# Fitting a nanobody to a phage protein

The starting design is a 117-residue nanobody that sits against a loop and neighboring helices of a phage protein.

Nanobody sequence: EVQLVESGGGLVQPGRSLTLSCAASGSITDRNIMGWYRQAPGKQRELVAAIYLSKTKYADSVKGRFTISRDNAKNSIYLQMNSLRPEDTALYYCARDKGLFSDDYYWGQGTQVTVSS

Target sequence: MSKENKVITLIVGENEITFEPNIVAYNSMINDMAMDNKVVPIVTYLRRIVQPASKSILDEWLKIPGAAMQIVEKVNAEYAPKLEIEIKN

Numbering runs sequentially along each chain, without an antibody scheme. The binder's I33, Y37, A50 and Y105 gather around the target's loop residue M35. Its third binding loop, CDR3, holds target K38 through a salt bridge and backbone hydrogen bonds, while F101 rests against the helices. The structures are all modeled, so every effect on binding is a prediction rather than a measurement.

## Y to F at position 52, K to F at position 55

What happens when two CDR2 residues become phenylalanine? Predicted binding is much weaker. Y52 and K55 originally hydrogen-bond to the backbone of target I30 and N31, respectively. Phenylalanine's side chain cannot do this, which may explain why no reliable pose emerges.

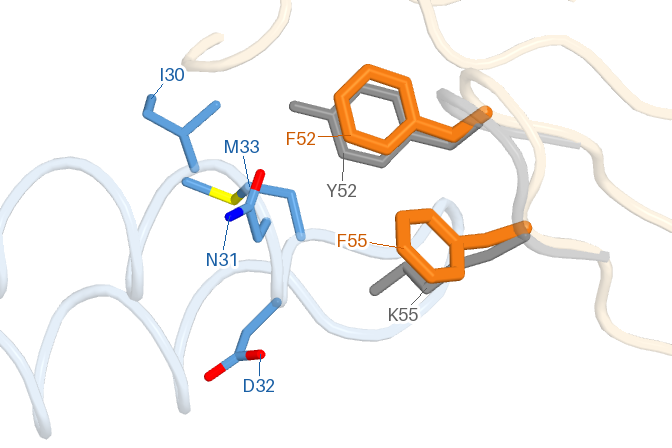
Both phenylalanine mutations overlaid on the earlier pose, with old side chains gray, new ones orange and target I30 to M33 blue. The close-ups each come from a single predicted structure, whose polar contacts are dashed; the description keeps to bonds found in a majority of the models.

## D to W at position 97, F to Y at position 101

How do tryptophan and tyrosine fare in CDR3? They bring a large predicted loss. Tryptophan cannot replace D97's salt bridge to target K38, while tyrosine adds a hydroxyl to a ring lying among hydrophobic residues. The pose is uncertain, and the two effects cannot be separated here.

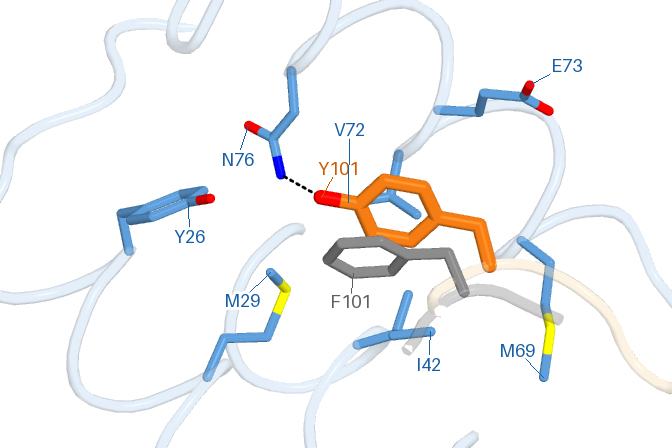
F to Y at position 101, near target M29, V72 and N76.

## Y to A at position 52, D to R at position 97

What if position 52 shrinks and position 97 reverses its charge? Predicted affinity is far lower, so the start remains the running best. No dependable pose forms. Alanine lacks the ring that lay against target M33, and arginine may repel target K38 where aspartate attracted it.

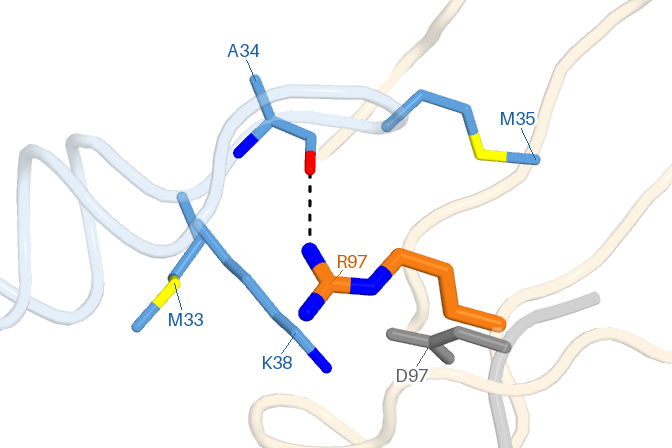
D to R at position 97, near target M35 and K38.

## A to F at position 50, F to Y at position 101

What does Y101 do alongside a new ring in CDR2? Predicted binding is stronger, and this design becomes the running best. A50 touched only target M35, whereas F50 also reaches A34. Y101 gives up target I30, M33 and I42, keeps M29 and V72, and adds E73 and a hydrogen bond to N76. Together these changes seem to outweigh the loss of binder K57's salt bridge to target D36.

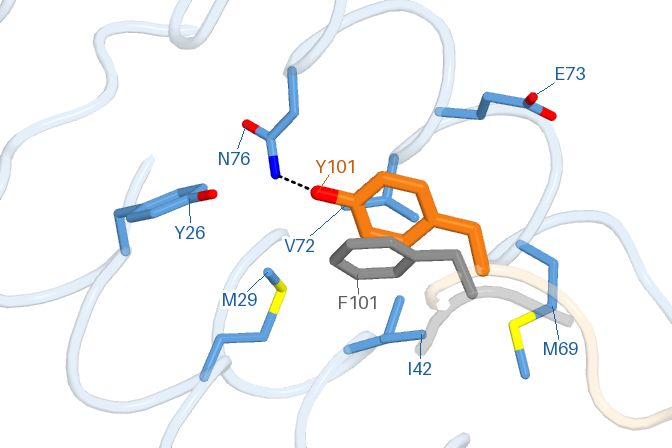
F to Y at position 101, with target M29, V72, E73 and N76.

## F to R at position 50, Y to Q at position 101

Can polar side chains stand in for those rings? The predicted loss is large, and the binder has no clear placement. Arginine and glutamine probably lack the broad surfaces that F50 offers target M35 and Y101 offers target M29 and V72.

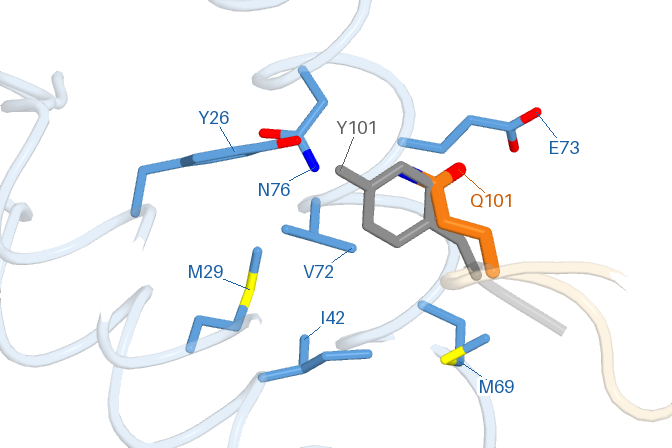
Y to Q at position 101, near target M29, V72 and N76.

## R to L at position 31, Y to K at position 101

How about leucine in CDR1 and lysine in CDR3? Predicted binding is much weaker. R31 only grazed target Y26 and I30, and L31 makes no lasting contact. K101 forms a salt bridge to target E73 but leaves M29, V72 and N76. Binder L100 also trades target I30 for I42 and loses its backbone bond to K38. The new charge pair appears to be poor compensation.

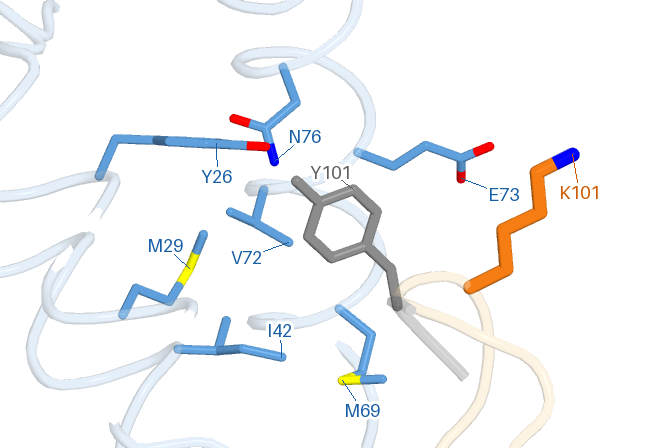
Y to K at position 101, near target V72, E73 and N76.

## R to V at position 31, K to L at position 55

What follows when two positive residues turn hydrophobic? Predicted affinity is lower. Neither replacement keeps hold of the target. R31's contact was marginal, so the likelier cost is losing K55's hydrogen bonds to the backbone of target N31 and M33.

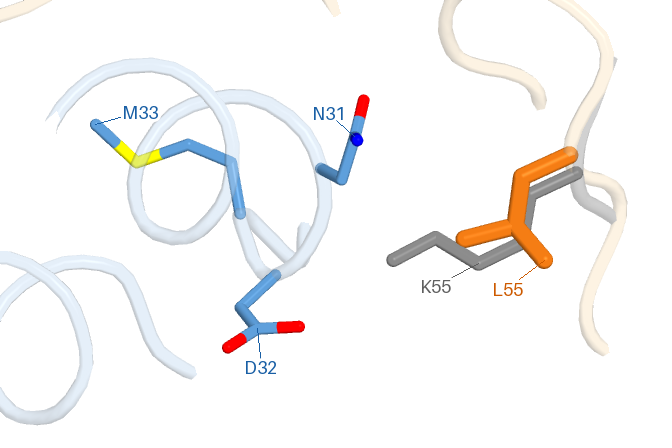
K to L at position 55, near target N31, D32 and M33.

## I to F at position 33, Y to L at position 52

What if CDR1 gains a ring while CDR2 gives one up? The result is a predicted gain, and both mutations join the running best. F33 keeps isoleucine's contacts with target A34 and M35 and extends to M33 and K38. L52 lets go of target I30 and M33, and binder L100 also leaves I30, but K55 picks up a bond to the I30 backbone. F33 and K55 plausibly take over the tyrosine's work.

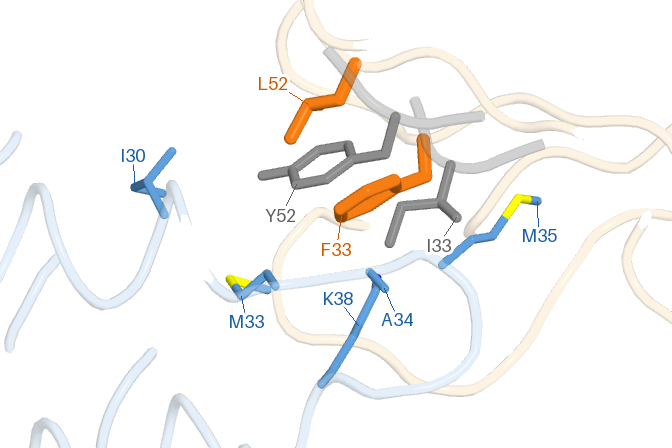
I to F at position 33 and Y to L at position 52, near target I30, M33, M35 and K38.

## F to L at position 33, R to P at position 96

How does leucine at 33 combine with proline at the base of CDR3? Predicted binding is far weaker, with no trustworthy pose. Leucine may cover the target loop less fully than F33. R96 only brushed target M35, but proline could distort CDR3 by restricting its backbone.

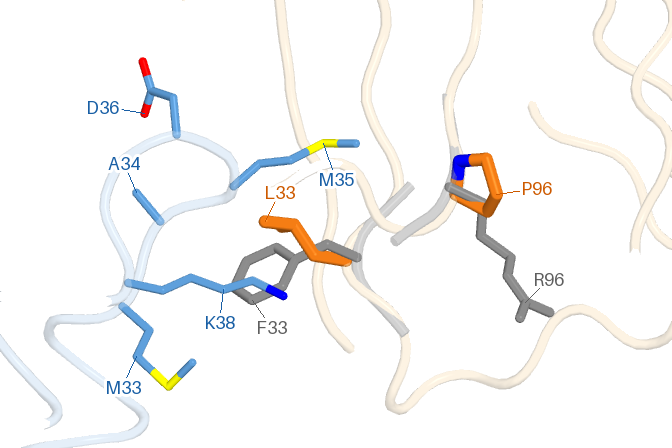
The new L33 and P96 overlaid on the earlier pose, near target M33, M35 and K38.

## F to I at position 33, Y to F at position 101

What does restoring two starting residues do? It causes a large predicted loss. I33 retains target M35 and K38 but loses M33 and A34. F101 regains target M33 and I42 while forfeiting E73 and the N76 hydrogen bond. With binder Y52 now gone, the ring at 33 may be especially hard to spare.

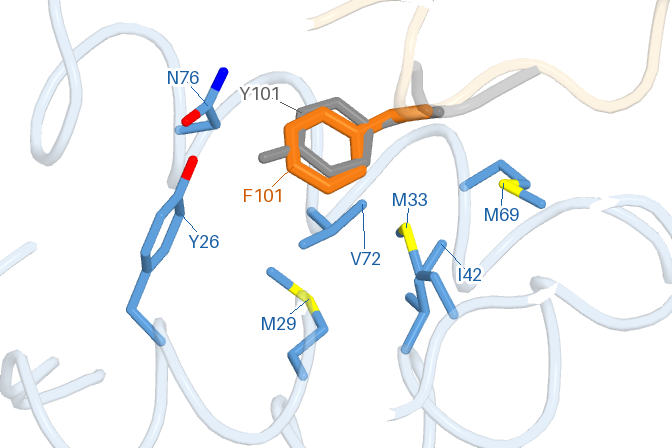
Y to F at position 101, near target M33, I42 and N76.

## G to F at position 99, Y to R at position 101

Can CDR3 take phenylalanine and arginine here? Predicted affinity is much lower, and the pose is unresolved. G99 binds target K38 through its backbone, a geometry that a bulky side chain may upset. Arginine may also fit the target helices less well than Y101's flat ring.

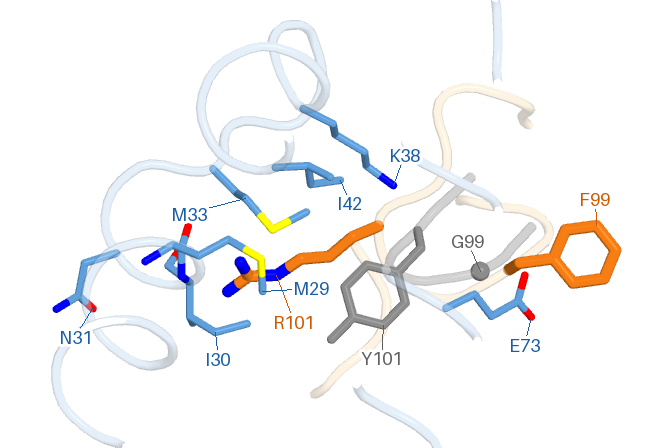
The new F99 and R101 overlaid on the earlier pose, near target M29, K38 and E73.

## L to G at position 53, D to L at position 103

What if CDR2 loses a leucine and CDR3 acquires one? Predicted binding is stronger, making this the running best. D103 scarcely reached target M69, whereas L103 nestles against K38, V39 and M69, whose nonpolar surfaces suit leucine. Binder R31 also gains a hydrogen bond to the backbone of target A80. Position 53 has no stable contact before or after, so L103 is the likelier contributor, though it is not tested alone.

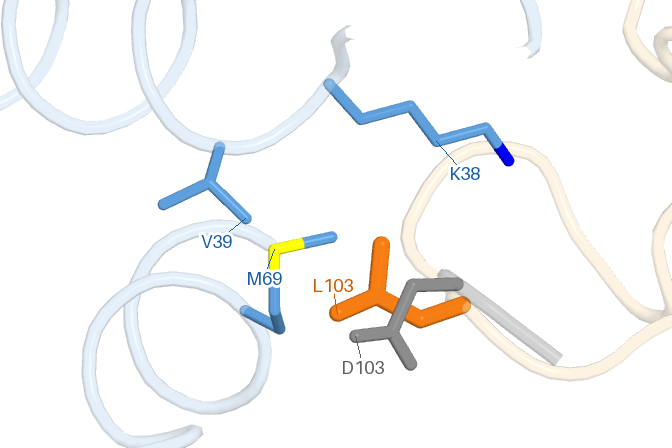
D to L at position 103, near target K38, V39 and M69.

## L to S at position 100, L to V at position 103

Do smaller residues serve in place of these CDR3 leucines? The predicted loss is large. S100 keeps the backbone bond to target K38 but loses M33, and V103 only skims target M69. Although binder Y101 adds contact with target I42, the leucines' hydrophobic reach seems to matter more.

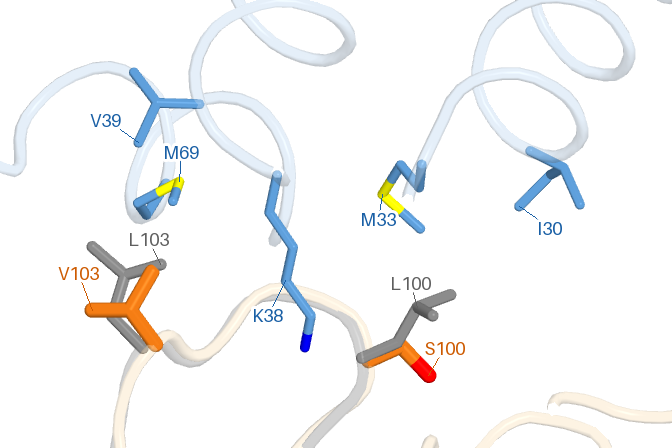
The new S100 and V103, near target M33, K38, V39 and M69.

## G to L at position 35, S to D at position 102

What about more bulk in CDR1 and an acid in CDR3? Predicted binding is much weaker. Binder G35 lay at the edge of target M35, and S102's backbone bonded to target K38. Leucine could crowd the methionine, but without a credible pose the cause stays open.

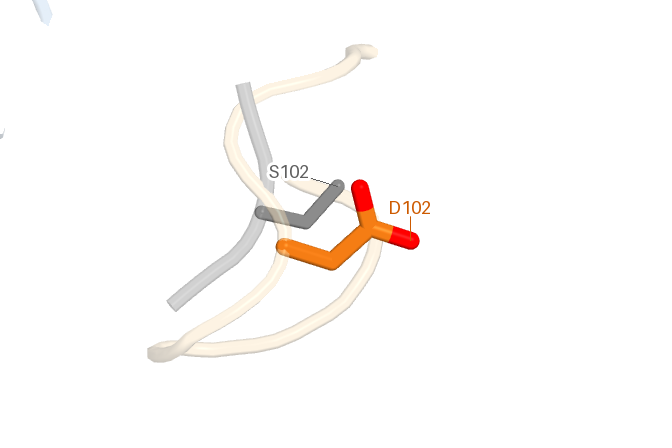
S to D at position 102 overlaid on the earlier pose, with no target residue close enough to draw.

## Y to E at position 101, S to W at position 102

How does an acid fare with tryptophan next door? Predicted affinity is far lower. E101 retains target V72, E73 and the N76 hydrogen bond but loses M29. W102 keeps the backbone bond to target K38 and meets E73. Losing tyrosine's ring and placing an acid beside E73 are plausible costs.

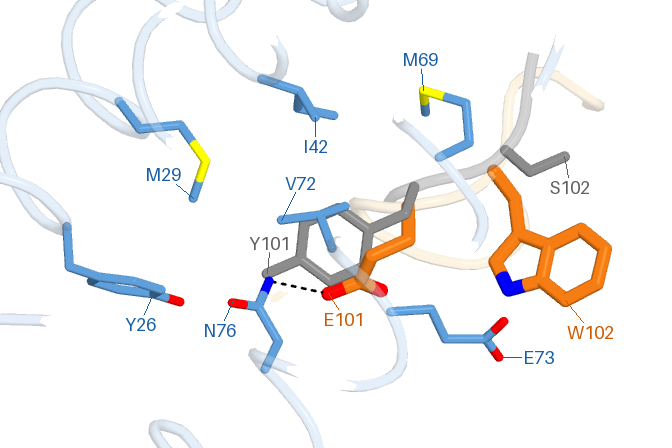
The new E101 and W102, near target M29, E73 and N76.

## M to F at position 34, S to Q at position 102

What do phenylalanine in CDR1 and glutamine in CDR3 bring? Predicted binding is about the same, and neither is carried forward. Binder position 34 still only grazes target M35. Q102 preserves the backbone bond to target K38 and adds a hydrogen bond to E73, with no evident net benefit.

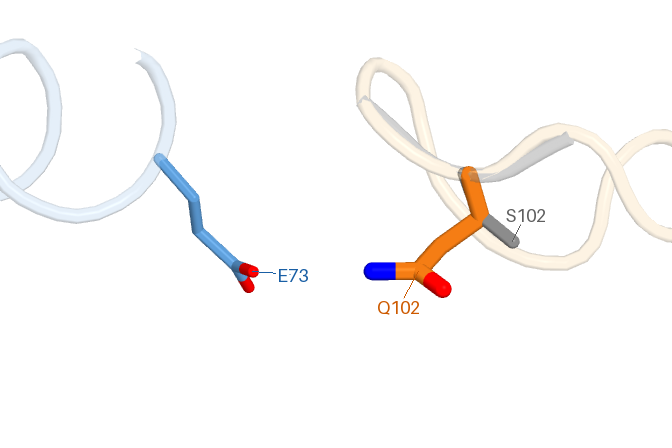
S to Q at position 102, beside target E73.

## Y to N at position 101, S to T at position 102

Can two compact polar residues fill this stretch of CDR3? They give a large predicted loss. N101 still bonds to target N76, and T102 to K38, but tyrosine's contacts with M29, V72 and E73 vanish. Binder R31 also loses its bond to target A80, and L100 leaves target M33. The N76 bond alone appears insufficient.

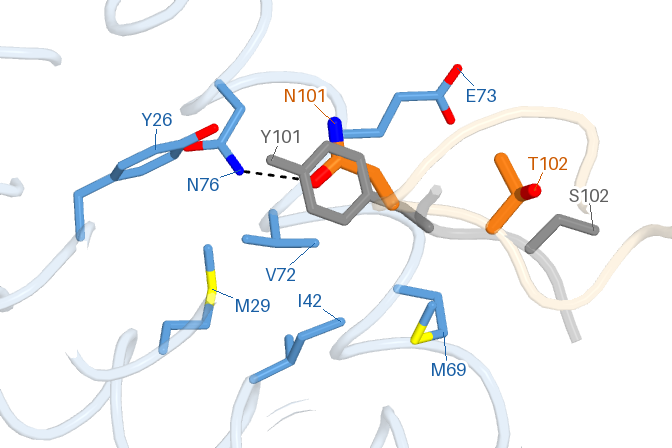
The new N101 and T102, near target M29, V72 and N76.

## F to R at position 50, Y to Q at position 101

Does this pair behave differently in the current running best? Predicted binding is again much weaker, with no settled pose. The contacts added by F33 and L103 apparently cannot make up for removing the rings against target M35 and V72.

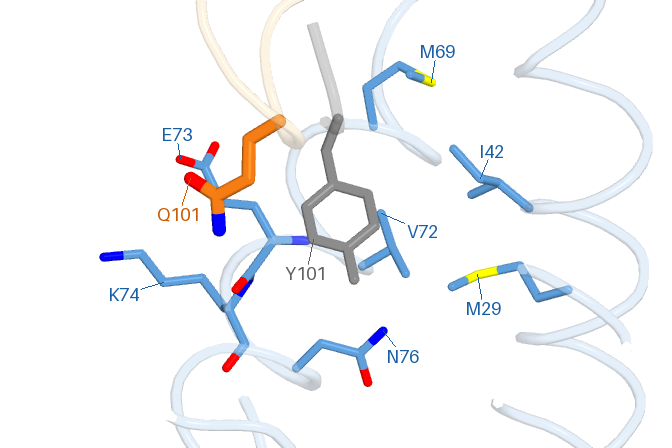
Y to Q at position 101 overlaid on the earlier pose, near target M29, V72 and N76.

## What this target wants

The best design overall carries I to F at position 33, A to F at position 50, Y to L at position 52, L to G at position 53, F to Y at position 101 and D to L at position 103. Its predicted binding is far stronger than the start's, and its interface is modeled with confidence.

Its sequence: EVQLVESGGGLVQPGRSLTLSCAASGSITDRNFMGWYRQAPGKQRELVAFILGSKTKYADSVKGRFTISRDNAKNSIYLQMNSLRPEDTALYYCARDKGLYSLDYYWGQGTQVTVSS

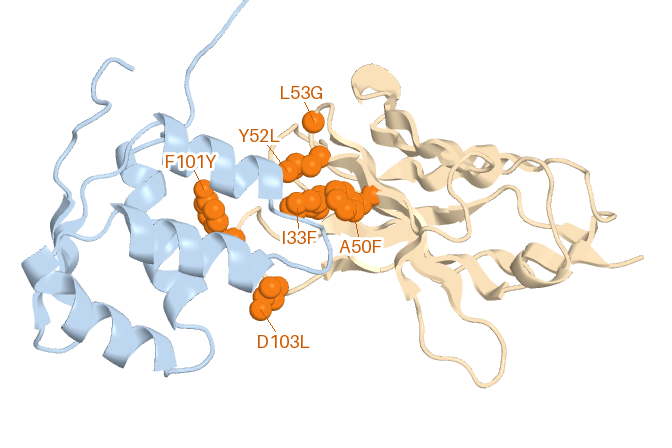
The whole complex, with the target pale blue, the binder pale orange and side chains that differ from the start as orange spheres.

The predictions favor aromatic rings at binder positions 33 and 50, joining Y37, L47 and Y105 around target M35, with K55 donating hydrogen bonds to the nearby target backbone. Around target K38, they favor an acid at binder position 97 and backbone bonds from G99, L100 and S102. Leucines at 100 and 103 supply hydrophobic contact, and tyrosine at 101 combines a ring against the helices with a hydrogen bond to target N76.

Because the mutations come in pairs, these preferences are inferences. Even so, the predictions argue against charged or nonaromatic polar residues at 101, removing the acid at 97, trimming the side chains at 33, 100 and 103, and adding bulk at the binder's glycines 35 and 99.